An arginine stands in a loop between a helix and a strand of the target, an antibiotic biosynthesis monooxygenase from Sphingomonadales, with an aspartate on one side and a phenylalanine on the other. The binder facing it is an antibody Fv. All structures and outcomes here are computed, and none has been checked by experiment.

Target sequence: MLIVAGRIETARELVDELFTELRAGIEDSLREDGCRFYSFGMEDRDLGHILTLQIWRDEAALAAHLARPELGAIVGKWQDRFVVHTRLYDAANERMVGEWRDPAHERLIRESRP

Starting binder: VH: QVQLKQSDAELVKPGASVKISCKASGYTDTFSGTHWVKQKPEQGLDWIGYIIPFFDFAKYNEKFKDKVTLTADKSSSTASMHLNSLTSEDSAVYFCKRNYGWRLYWGQGTTLTVSS VL: DILMTQSHKFMSTSVGDRVSITCKASQDLKGIDAWYQQKPGRSPKVLIYSFPSFLTGVPDRFTGSGSGTDFTLTISNVQSEDLTDYFCQQRDDDLLTFGVGTKLELK

Predicted complex (target, then binder):
Amino acid sequence: MLIVAGRIETARELVDELFTELRAGIEDSLREDGCRFYSFGMEDRDLGHILTLQIWRDEAALAAHLARPELGAIVGKWQDRFVVHTRLYDAANERMVGEWRDPAHERLIRESRP
Amino acid sequence: QVQLKQSDAELVKPGASVKISCKASGYTDTFSGTHWVKQKPEQGLDWIGYIIPFFDFAKYNEKFKDKVTLTADKSSSTASMHLNSLTSEDSAVYFCKRNYGWRLYWGQGTTLTVSS
Amino acid sequence: DILMTQSHKFMSTSVGDRVSITCKASQDLKGIDAWYQQKPGRSPKVLIYSFPSFLTGVPDRFTGSGSGTDFTLTISNVQSEDLTDYFCQQRDDDLLTFGVGTKLELK
Repeated sequence: MLIVAGRIETARELVDELFTELRAGIEDSLREDGCRFYSFGMEDRDLGHILTLQIWRDEAALAAHLARPELGAIVGKWQDRFVVHTRLYDAANERMVGEWRDPAHERLIRESRP
Repeated sequence: QVQLKQSDAELVKPGASVKISCKASGYTDTFSGTHWVKQKPEQGLDWIGYIIPFFDFAKYNEKFKDKVTLTADKSSSTASMHLNSLTSEDSAVYFCKRNYGWRLYWGQGTTLTVSS
Repeated sequence: DILMTQSHKFMSTSVGDRVSITCKASQDLKGIDAWYQQKPGRSPKVLIYSFPSFLTGVPDRFTGSGSGTDFTLTISNVQSEDLTDYFCQQRDDDLLTFGVGTKLELK
């Protein structure tokens, strides 16, 4: 499991145009094999900050996504008008937030039931 | 400190091919593209195109698409412009330029002379 | 194709003067305006860019103005080092177009 997370910065005057263009690609990206989550959010319009979060099954899925010409084209259009601060993380053991517990504590609770 | 260092001046014969390189040193962003620009003596600047190494993506001004091929080597931080079938009209100074961290950087220029 | 016209190839001025260099596009452009300075034998240097908050080291005497098809670079209090070439750049998305340049000379 791979997570892409970070911030994209542009000028205040351009942030709405960039946001619209980035969001236009969301549906197609979500249809890609191995795409688990793919979104952009407006963080701060006055500072020109947009957040991204993406979740990919594996490196092959992310590599196929990055090979799409649409990504090179949008980066090419914006290359001297934005700065991209994103990071890639390896992740394992996905579970719901409410499912996180100390295994020792959870085992004790089960053993004390009538 | 970012610098763009271009290859040395070239003197070549008509019909030949040439490669002009542009090496980035210091901090560089792999998402940044390298633009190429032509300047003939006492004339303005002509935009040739750009290449973005990370995406292996290049885009060309239509007037140069049959003359120029842009390539990049991510491991050496070097972009290259290949010009084919040279004529005297290709004699010019060629510049590379890149954006890094909201700053524009230009190479020093490479003079190409096509002489019979 | 979009054409950028700088109507004066040469302009004469004196140190301390105010001068305006003009650039005209053949049609309205969506892209970012830029003005460059270029000294003989040197690479271009950006003076005005659509992201002025991101530029540093450009003297305050350089200002850009204009809209639609008409753009102007104004140099107030001209210095001797300003007597060189100036040209505009416009863009249509990621396609760049340059003006032919204006050489600023001592009167």

Binder residues carry H: or L: for the heavy or light chain, and target residues have no prefix. Numbering is sequential along each chain. Each step alters the incumbent, the best design so far.

With leucine in place of H:His35 and serine in place of L:Asp94, the design is predicted to prove an equivalent binder. The histidine, in CDR-H1, hydrogen-bonds to Gln79, and the aspartate, in CDR-L3, rests against Lys77. Neither replacement holds a steady contact, so these interactions appear dispensable here. The starting design remains the incumbent.

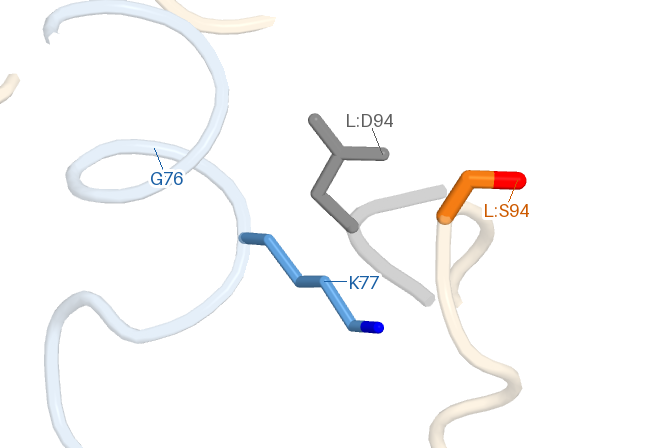
Serine in place of L:Asp94 near Gly76 and Lys77, with the old side chain gray, the new one orange and target residues blue. These views use one predicted model apiece and draw its polar contacts as dashes; only those that persist from model to model count as bonds in the text.

The expected effect of leucine in place of H:Phe31 and tyrosine in place of H:Phe57 is that binding gets neither stronger nor weaker. In CDR-H1, the smaller leucine gives up Val84 and only grazes Val75. In CDR-H2, tyrosine covers Gly72 and Ala73 as phenylalanine does. Neither change is kept.

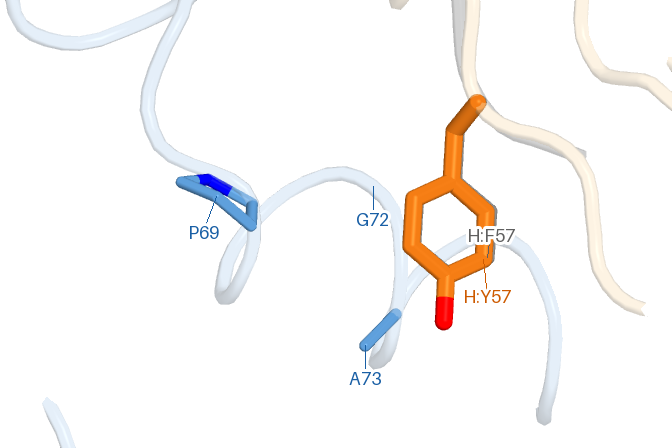
Tyrosine in place of H:Phe57, beside Pro69, Gly72 and Ala73.

Modelled with arginine in place of H:Tyr50 and glutamine in place of L:Arg91, the binder underperforms the incumbent. The CDR-H2 tyrosine lies on Gly76, where the absence of a side chain lets a ring approach the helix, and arginine hardly engages that surface. In CDR-L3, glutamine trades a salt bridge with Asp80 for hydrogen bonds to Asp80 and Arg81. Either change could be responsible, and both are dropped.

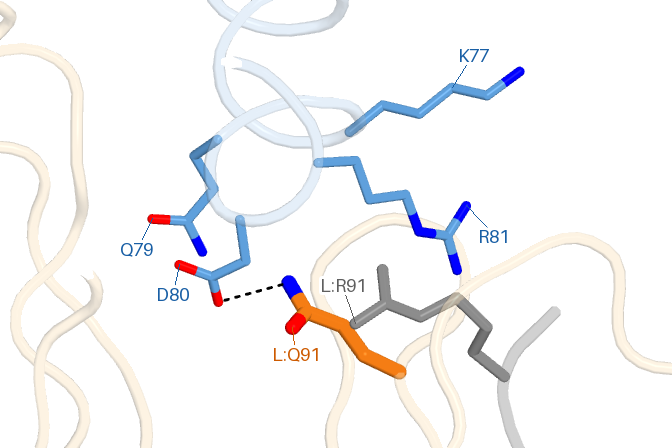
Glutamine in place of L:Arg91, with Lys77, Gln79, Asp80 and Arg81.

Tyrosine in place of H:Phe55 weakens predicted binding to the target. This CDR-H2 ring sits against Leu71, Gly72 and Val75, and tyrosine keeps them all while reaching Leu66. The patch is nonpolar, so the penalty may come from burying a hydroxyl without a partner. Phenylalanine stays.

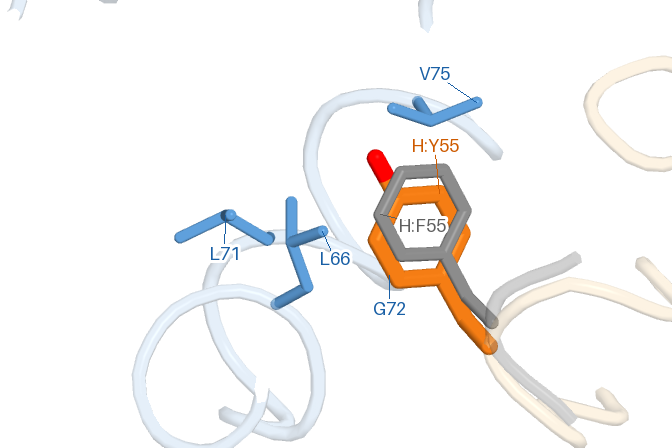
Tyrosine in place of H:Phe55, among Leu66, Leu71, Gly72 and Val75.

With lysine in place of H:Asn99, the design is expected to prove a superior binder. The CDR-H3 asparagine simply leans on Asp80. Lysine does so too, and also hydrogen-bonds to the backbone of Gln79 and Phe82, while H:His35 switches its hydrogen bond from Gln79 to Asp80. A long, slender side chain ending in an amine plausibly suits the carbonyls of this loop. This design becomes the incumbent.

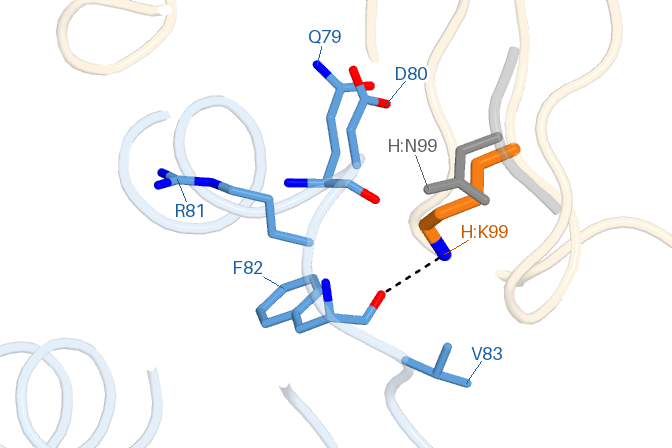
Lysine in place of H:Asn99, along the stretch from Gln79 to Val83.

The predicted effect of phenylalanine in place of L:Gly31 and serine in place of L:Arg91 is that binding gets stronger. Where glycine offers no steady contact, the new CDR-L1 ring meets Ala11, Glu13 and Leu14. Serine forfeits the salt bridge to Asp80, but removes a positive charge from beside Arg81 and hydrogen-bonds to it. Arg81 now forms salt bridges with L:Asp33 and L:Asp92. Both the added packing and the relieved repulsion could contribute, and the changes go forward together.

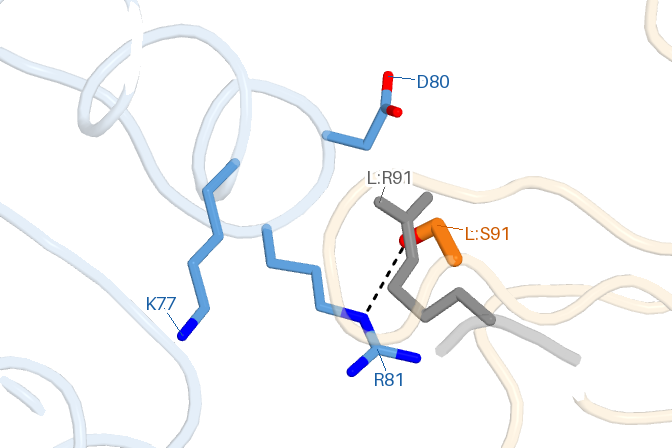
Serine in place of L:Arg91, near Lys77, Asp80 and Arg81.

Assessed with alanine in place of L:Phe51 and glutamine in place of L:Asp94, the binder is predicted to perform like the incumbent. In CDR-L2, alanine still touches Arg81, and a main-chain hydrogen bond to Ala11 perhaps offsets the missing ring. Glutamine retains Lys77 but leaves Gly76. The incumbent stands.

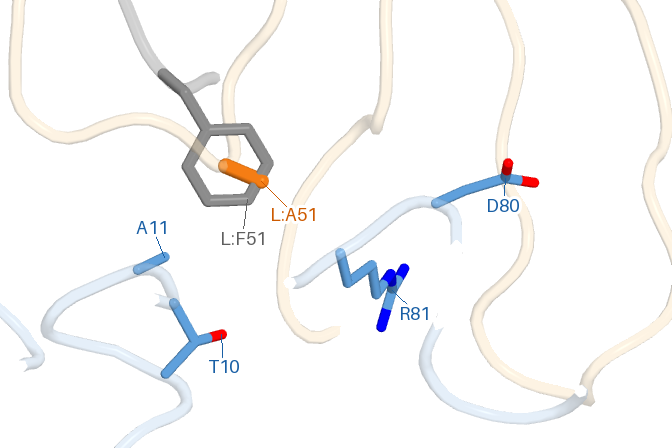
Alanine in place of L:Phe51, with Thr10, Ala11, Asp80 and Arg81.

Leucine in place of H:Phe54, arginine in place of H:Leu104 and leucine in place of L:Ile32 together strengthen computed binding. H:Leu54 keeps the CDR-H2 contact with Leu66 using less bulk, and neighbouring H:Phe55 now reaches Leu66 as well. The CDR-H3 arginine hydrogen-bonds to the Asp80 backbone from a position that previously had no stable contact. Neither L:Ile32 nor its replacement engages the target steadily. The credit cannot be divided, and all three enter the incumbent.

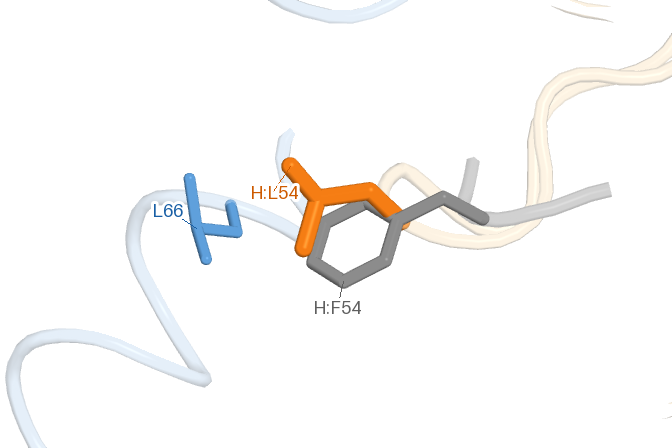
Leucine in place of H:Phe54, next to Leu66.

With glutamine in place of H:Leu54 and valine in place of H:Trp102, the design is predicted to prove an inferior binder. The CDR-H3 tryptophan spreads across Glu9, Thr10, Arg81, Phe82 and Val83 and hydrogen-bonds to Glu9, whereas valine only brushes Val83. The polar glutamine largely withdraws from Leu66. Losing the indole looks the greater cost, though this step does not isolate it. Both changes are discarded.

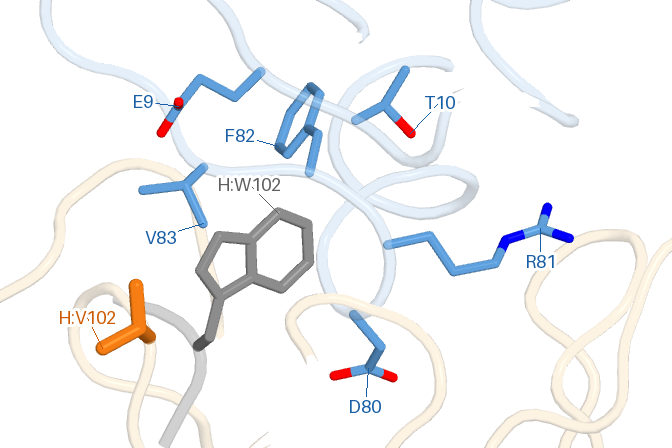
Valine in place of H:Trp102, with Glu9, Thr10 and Asp80 through Val83.

The expected effect of proline in place of both H:Gly33 and H:Ile52, with serine in place of H:Gly101, is that binding gets far weaker. H:Pro33 touches Val75 and Gln79 but loses glycine's backbone hydrogen bond to Gln79, and H:Pro52 abandons isoleucine's contact with Val75. Serine, like the glycine it replaces, merely skims Val83. Proline has no amide hydrogen and restricts the backbone, so CDR-H1 and CDR-H2 may both be strained. Nothing is carried forward.

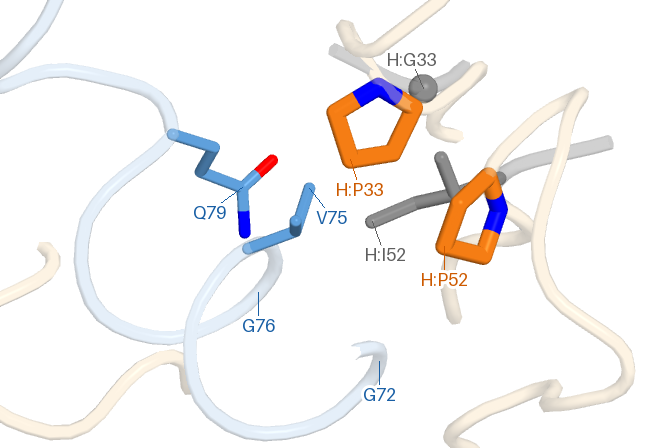
Proline in place of H:Gly33 and H:Ile52, facing Gly72, Val75, Gly76 and Gln79.

Modelled with threonine in place of H:Ile52, the binder falls short of the incumbent. Isoleucine presses on Val75, while the shorter, more polar threonine manages only a glancing contact with Gln79. As with proline, Val75 is lost, which suggests that this position needs a hydrophobic side chain with enough reach. Isoleucine is retained.

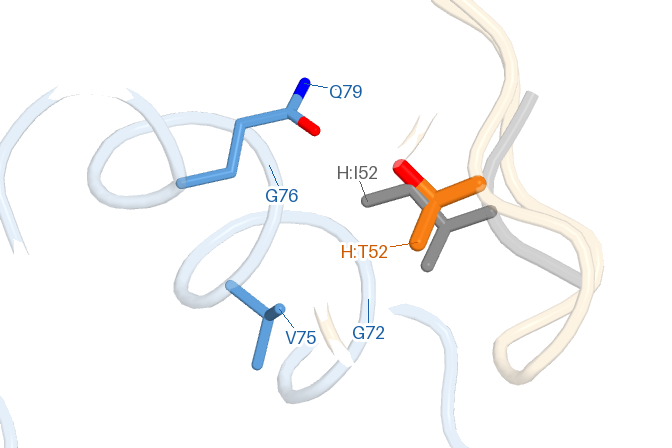
Threonine in place of H:Ile52, near Gly72, Val75, Gly76 and Gln79.

Glutamate in place of H:Arg104 and asparagine in place of L:Asp92 leave predicted binding unchanged. The arginine's hydrogen bond to the Asp80 backbone disappears, as does the aspartate's salt bridge with Arg81. The contacts do not readily explain this tolerance, but it argues against crediting the earlier gain to H:Arg104 alone. The incumbent is unaltered.

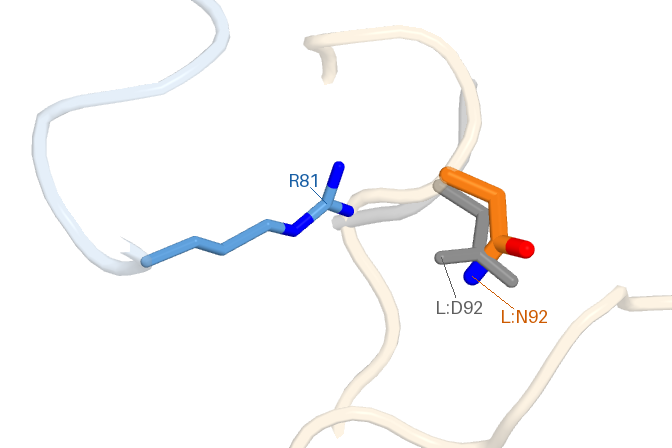
Asparagine in place of L:Asp92, beside Arg81.

With leucine in place of both H:Ser32 and H:Gly101, and methionine in place of H:Arg104, the design is expected to prove a poorer binder. H:Leu32 loses serine's faint contact with Gln79, H:Leu101 only grazes Val83 and His85, and methionine drops the bond to Asp80. Since the glutamate variant tolerates losing that bond, suspicion falls on the added bulk in CDR-H1 or CDR-H3. The set is rejected.

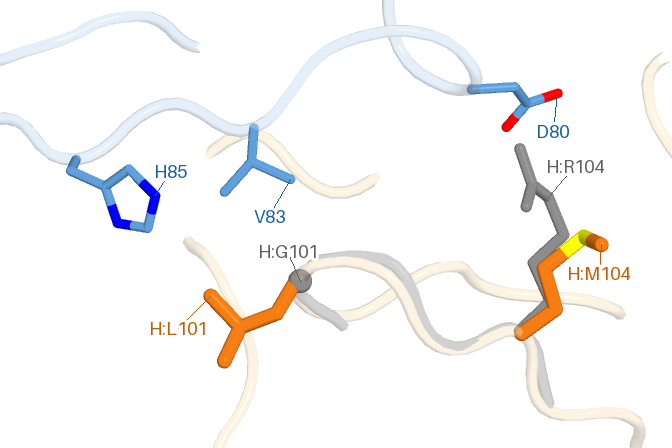
Leucine in place of H:Gly101 and methionine in place of H:Arg104, with Asp80, Val83 and His85.

The computed effect of tyrosine in place of H:Lys99 is that binding gets much weaker. The hydrogen bonds to the Gln79 and Phe82 backbone vanish, and the binder shifts on the target, leaving tyrosine against Pro69. H:Leu54 loses Leu66, and H:Trp102 loses Arg81 and its hydrogen bond to Glu9. A rigid ring apparently cannot serve where the flexible amine does, so lysine stays.

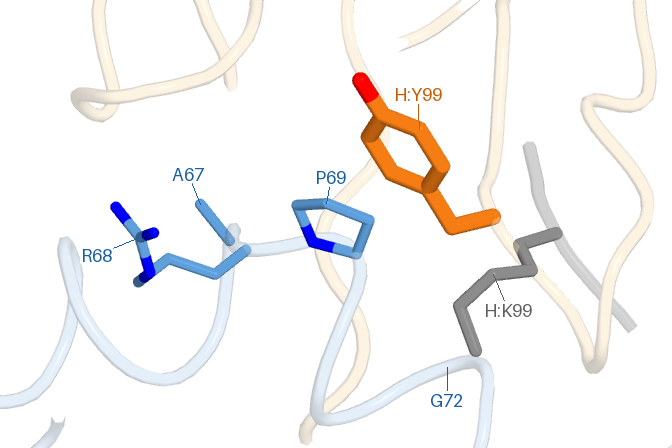
Tyrosine in place of H:Lys99 near Ala67, Arg68, Pro69 and Gly72, with the old binder laid onto the new pose.

Assessed with tyrosine in place of H:Phe55 and isoleucine in place of H:Phe57, the binder is predicted to underperform the incumbent. Tyrosine again brings a hydroxyl to the nonpolar patch, this time losing Gly72, while isoleucine holds Gly72 but not Ala73. The tyrosine is unfavourable alone in an earlier step, so isoleucine's share is uncertain. Neither is adopted.

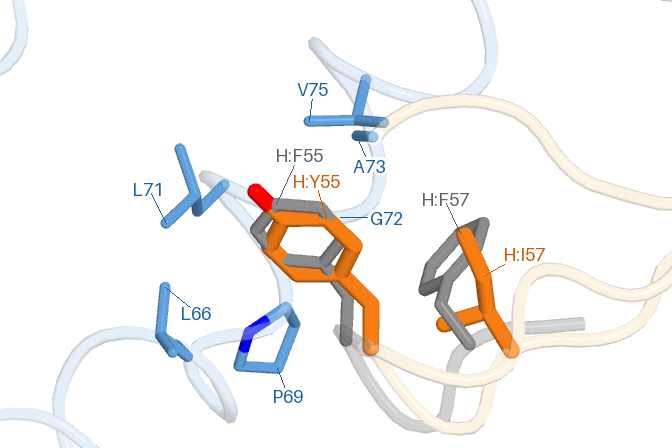
Tyrosine in place of H:Phe55 and isoleucine in place of H:Phe57, over Leu66, Leu71, Gly72, Ala73 and Val75.

Histidine in place of H:Gly33 and arginine in place of L:Lys30 greatly weaken modelled binding. The CDR-L1 arginine preserves lysine's salt bridge with Glu17 and adds Leu14, making it the less likely cause. Histidine hydrogen-bonds to Gln79, but glycine's backbone bond is gone, as is the bond from H:His35 to Asp80. Taken with the proline result, this suggests little room for a side chain here, although neither variant is tested alone. The incumbent holds.

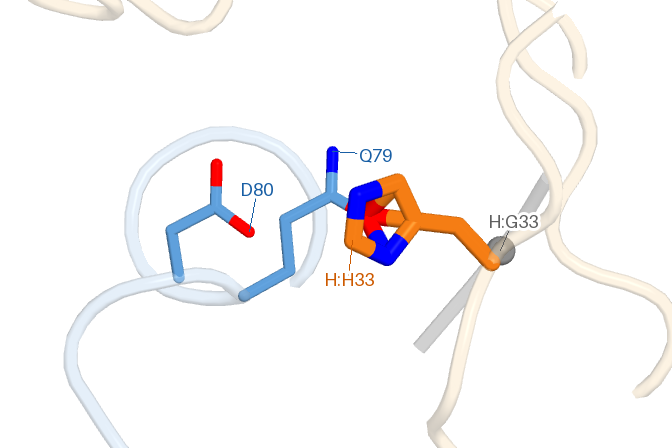
Histidine in place of H:Gly33, beside Gln79 and Asp80.

With tyrosine in place of H:Phe57 on its own, the design is predicted to prove an equivalent binder. Either ring lies across Gly72 and Ala73, so a hydroxyl seems harmless here, in contrast to H:Phe55 nearby. The change is not kept.

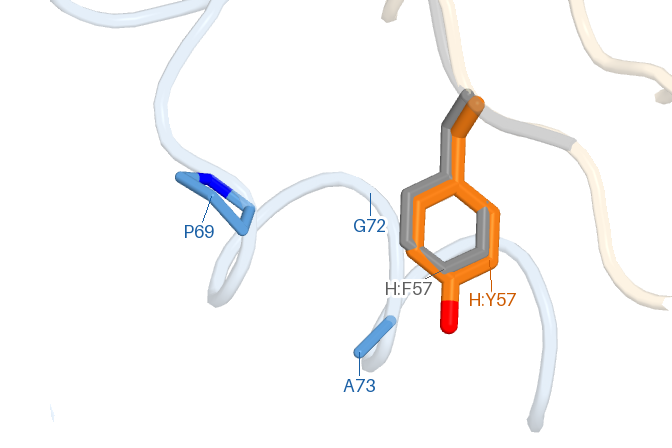
Tyrosine in place of H:Phe57, with Pro69, Gly72 and Ala73.

The best design overall is therefore the incumbent from the eighth step, carrying H:Leu54, H:Lys99, H:Arg104, L:Phe31, L:Leu32 and L:Ser91. It is predicted to bind far better than the starting design, and its interface is modelled with confidence.

Final binder: VH: QVQLKQSDAELVKPGASVKISCKASGYTDTFSGTHWVKQKPEQGLDWIGYIIPLFDFAKYNEKFKDKVTLTADKSSSTASMHLNSLTSEDSAVYFCKRKYGWRRYWGQGTTLTVSS VL: DILMTQSHKFMSTSVGDRVSITCKASQDLKFLDAWYQQKPGRSPKVLIYSFPSFLTGVPDRFTGSGSGTDFTLTISNVQSEDLTDYFCQQSDDDLLTFGVGTKLELK

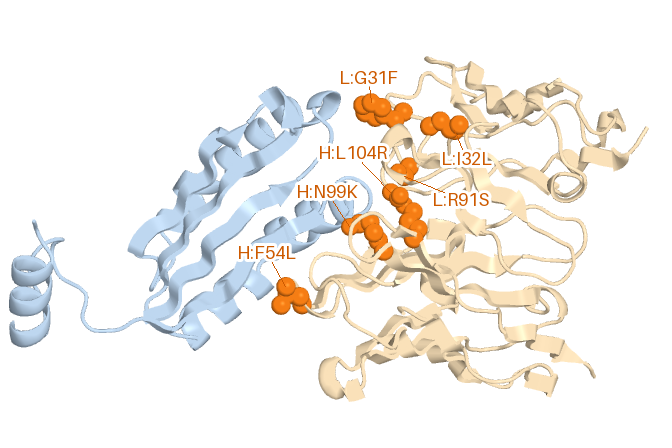
The whole final complex, with the target pale blue, the binder pale orange and side chains that differ from the start as orange spheres.

The predictions favor a binder that meets the target's Gln79 to Phe82 stretch with well-placed polar groups. The clearest case is H:Lys99, bonding to the target backbone, with H:Gly33 leaving room beside Gln79 and the broad H:Trp102 spanning from Glu9 to Val83. Around Arg81 they favor a small neutral residue such as L:Ser91 with acidic neighbours, together with the ring of L:Phe31 on Leu14. Along the helical surface from Leu66 to Gly76 they favor hydrophobic and aromatic packing from H:Tyr50, H:Ile52, H:Leu54 and H:Phe55, with tyrosine an acceptable alternative to H:Phe57.

They disfavor a hydroxyl-bearing replacement for H:Phe55 or H:Ile52 and, strongly, tyrosine in place of H:Lys99. On the less certain evidence of combined changes, they also argue against a positive charge crowding Arg81, a small substitute for H:Trp102, and proline or extra bulk where the heavy-chain loops run close to the target.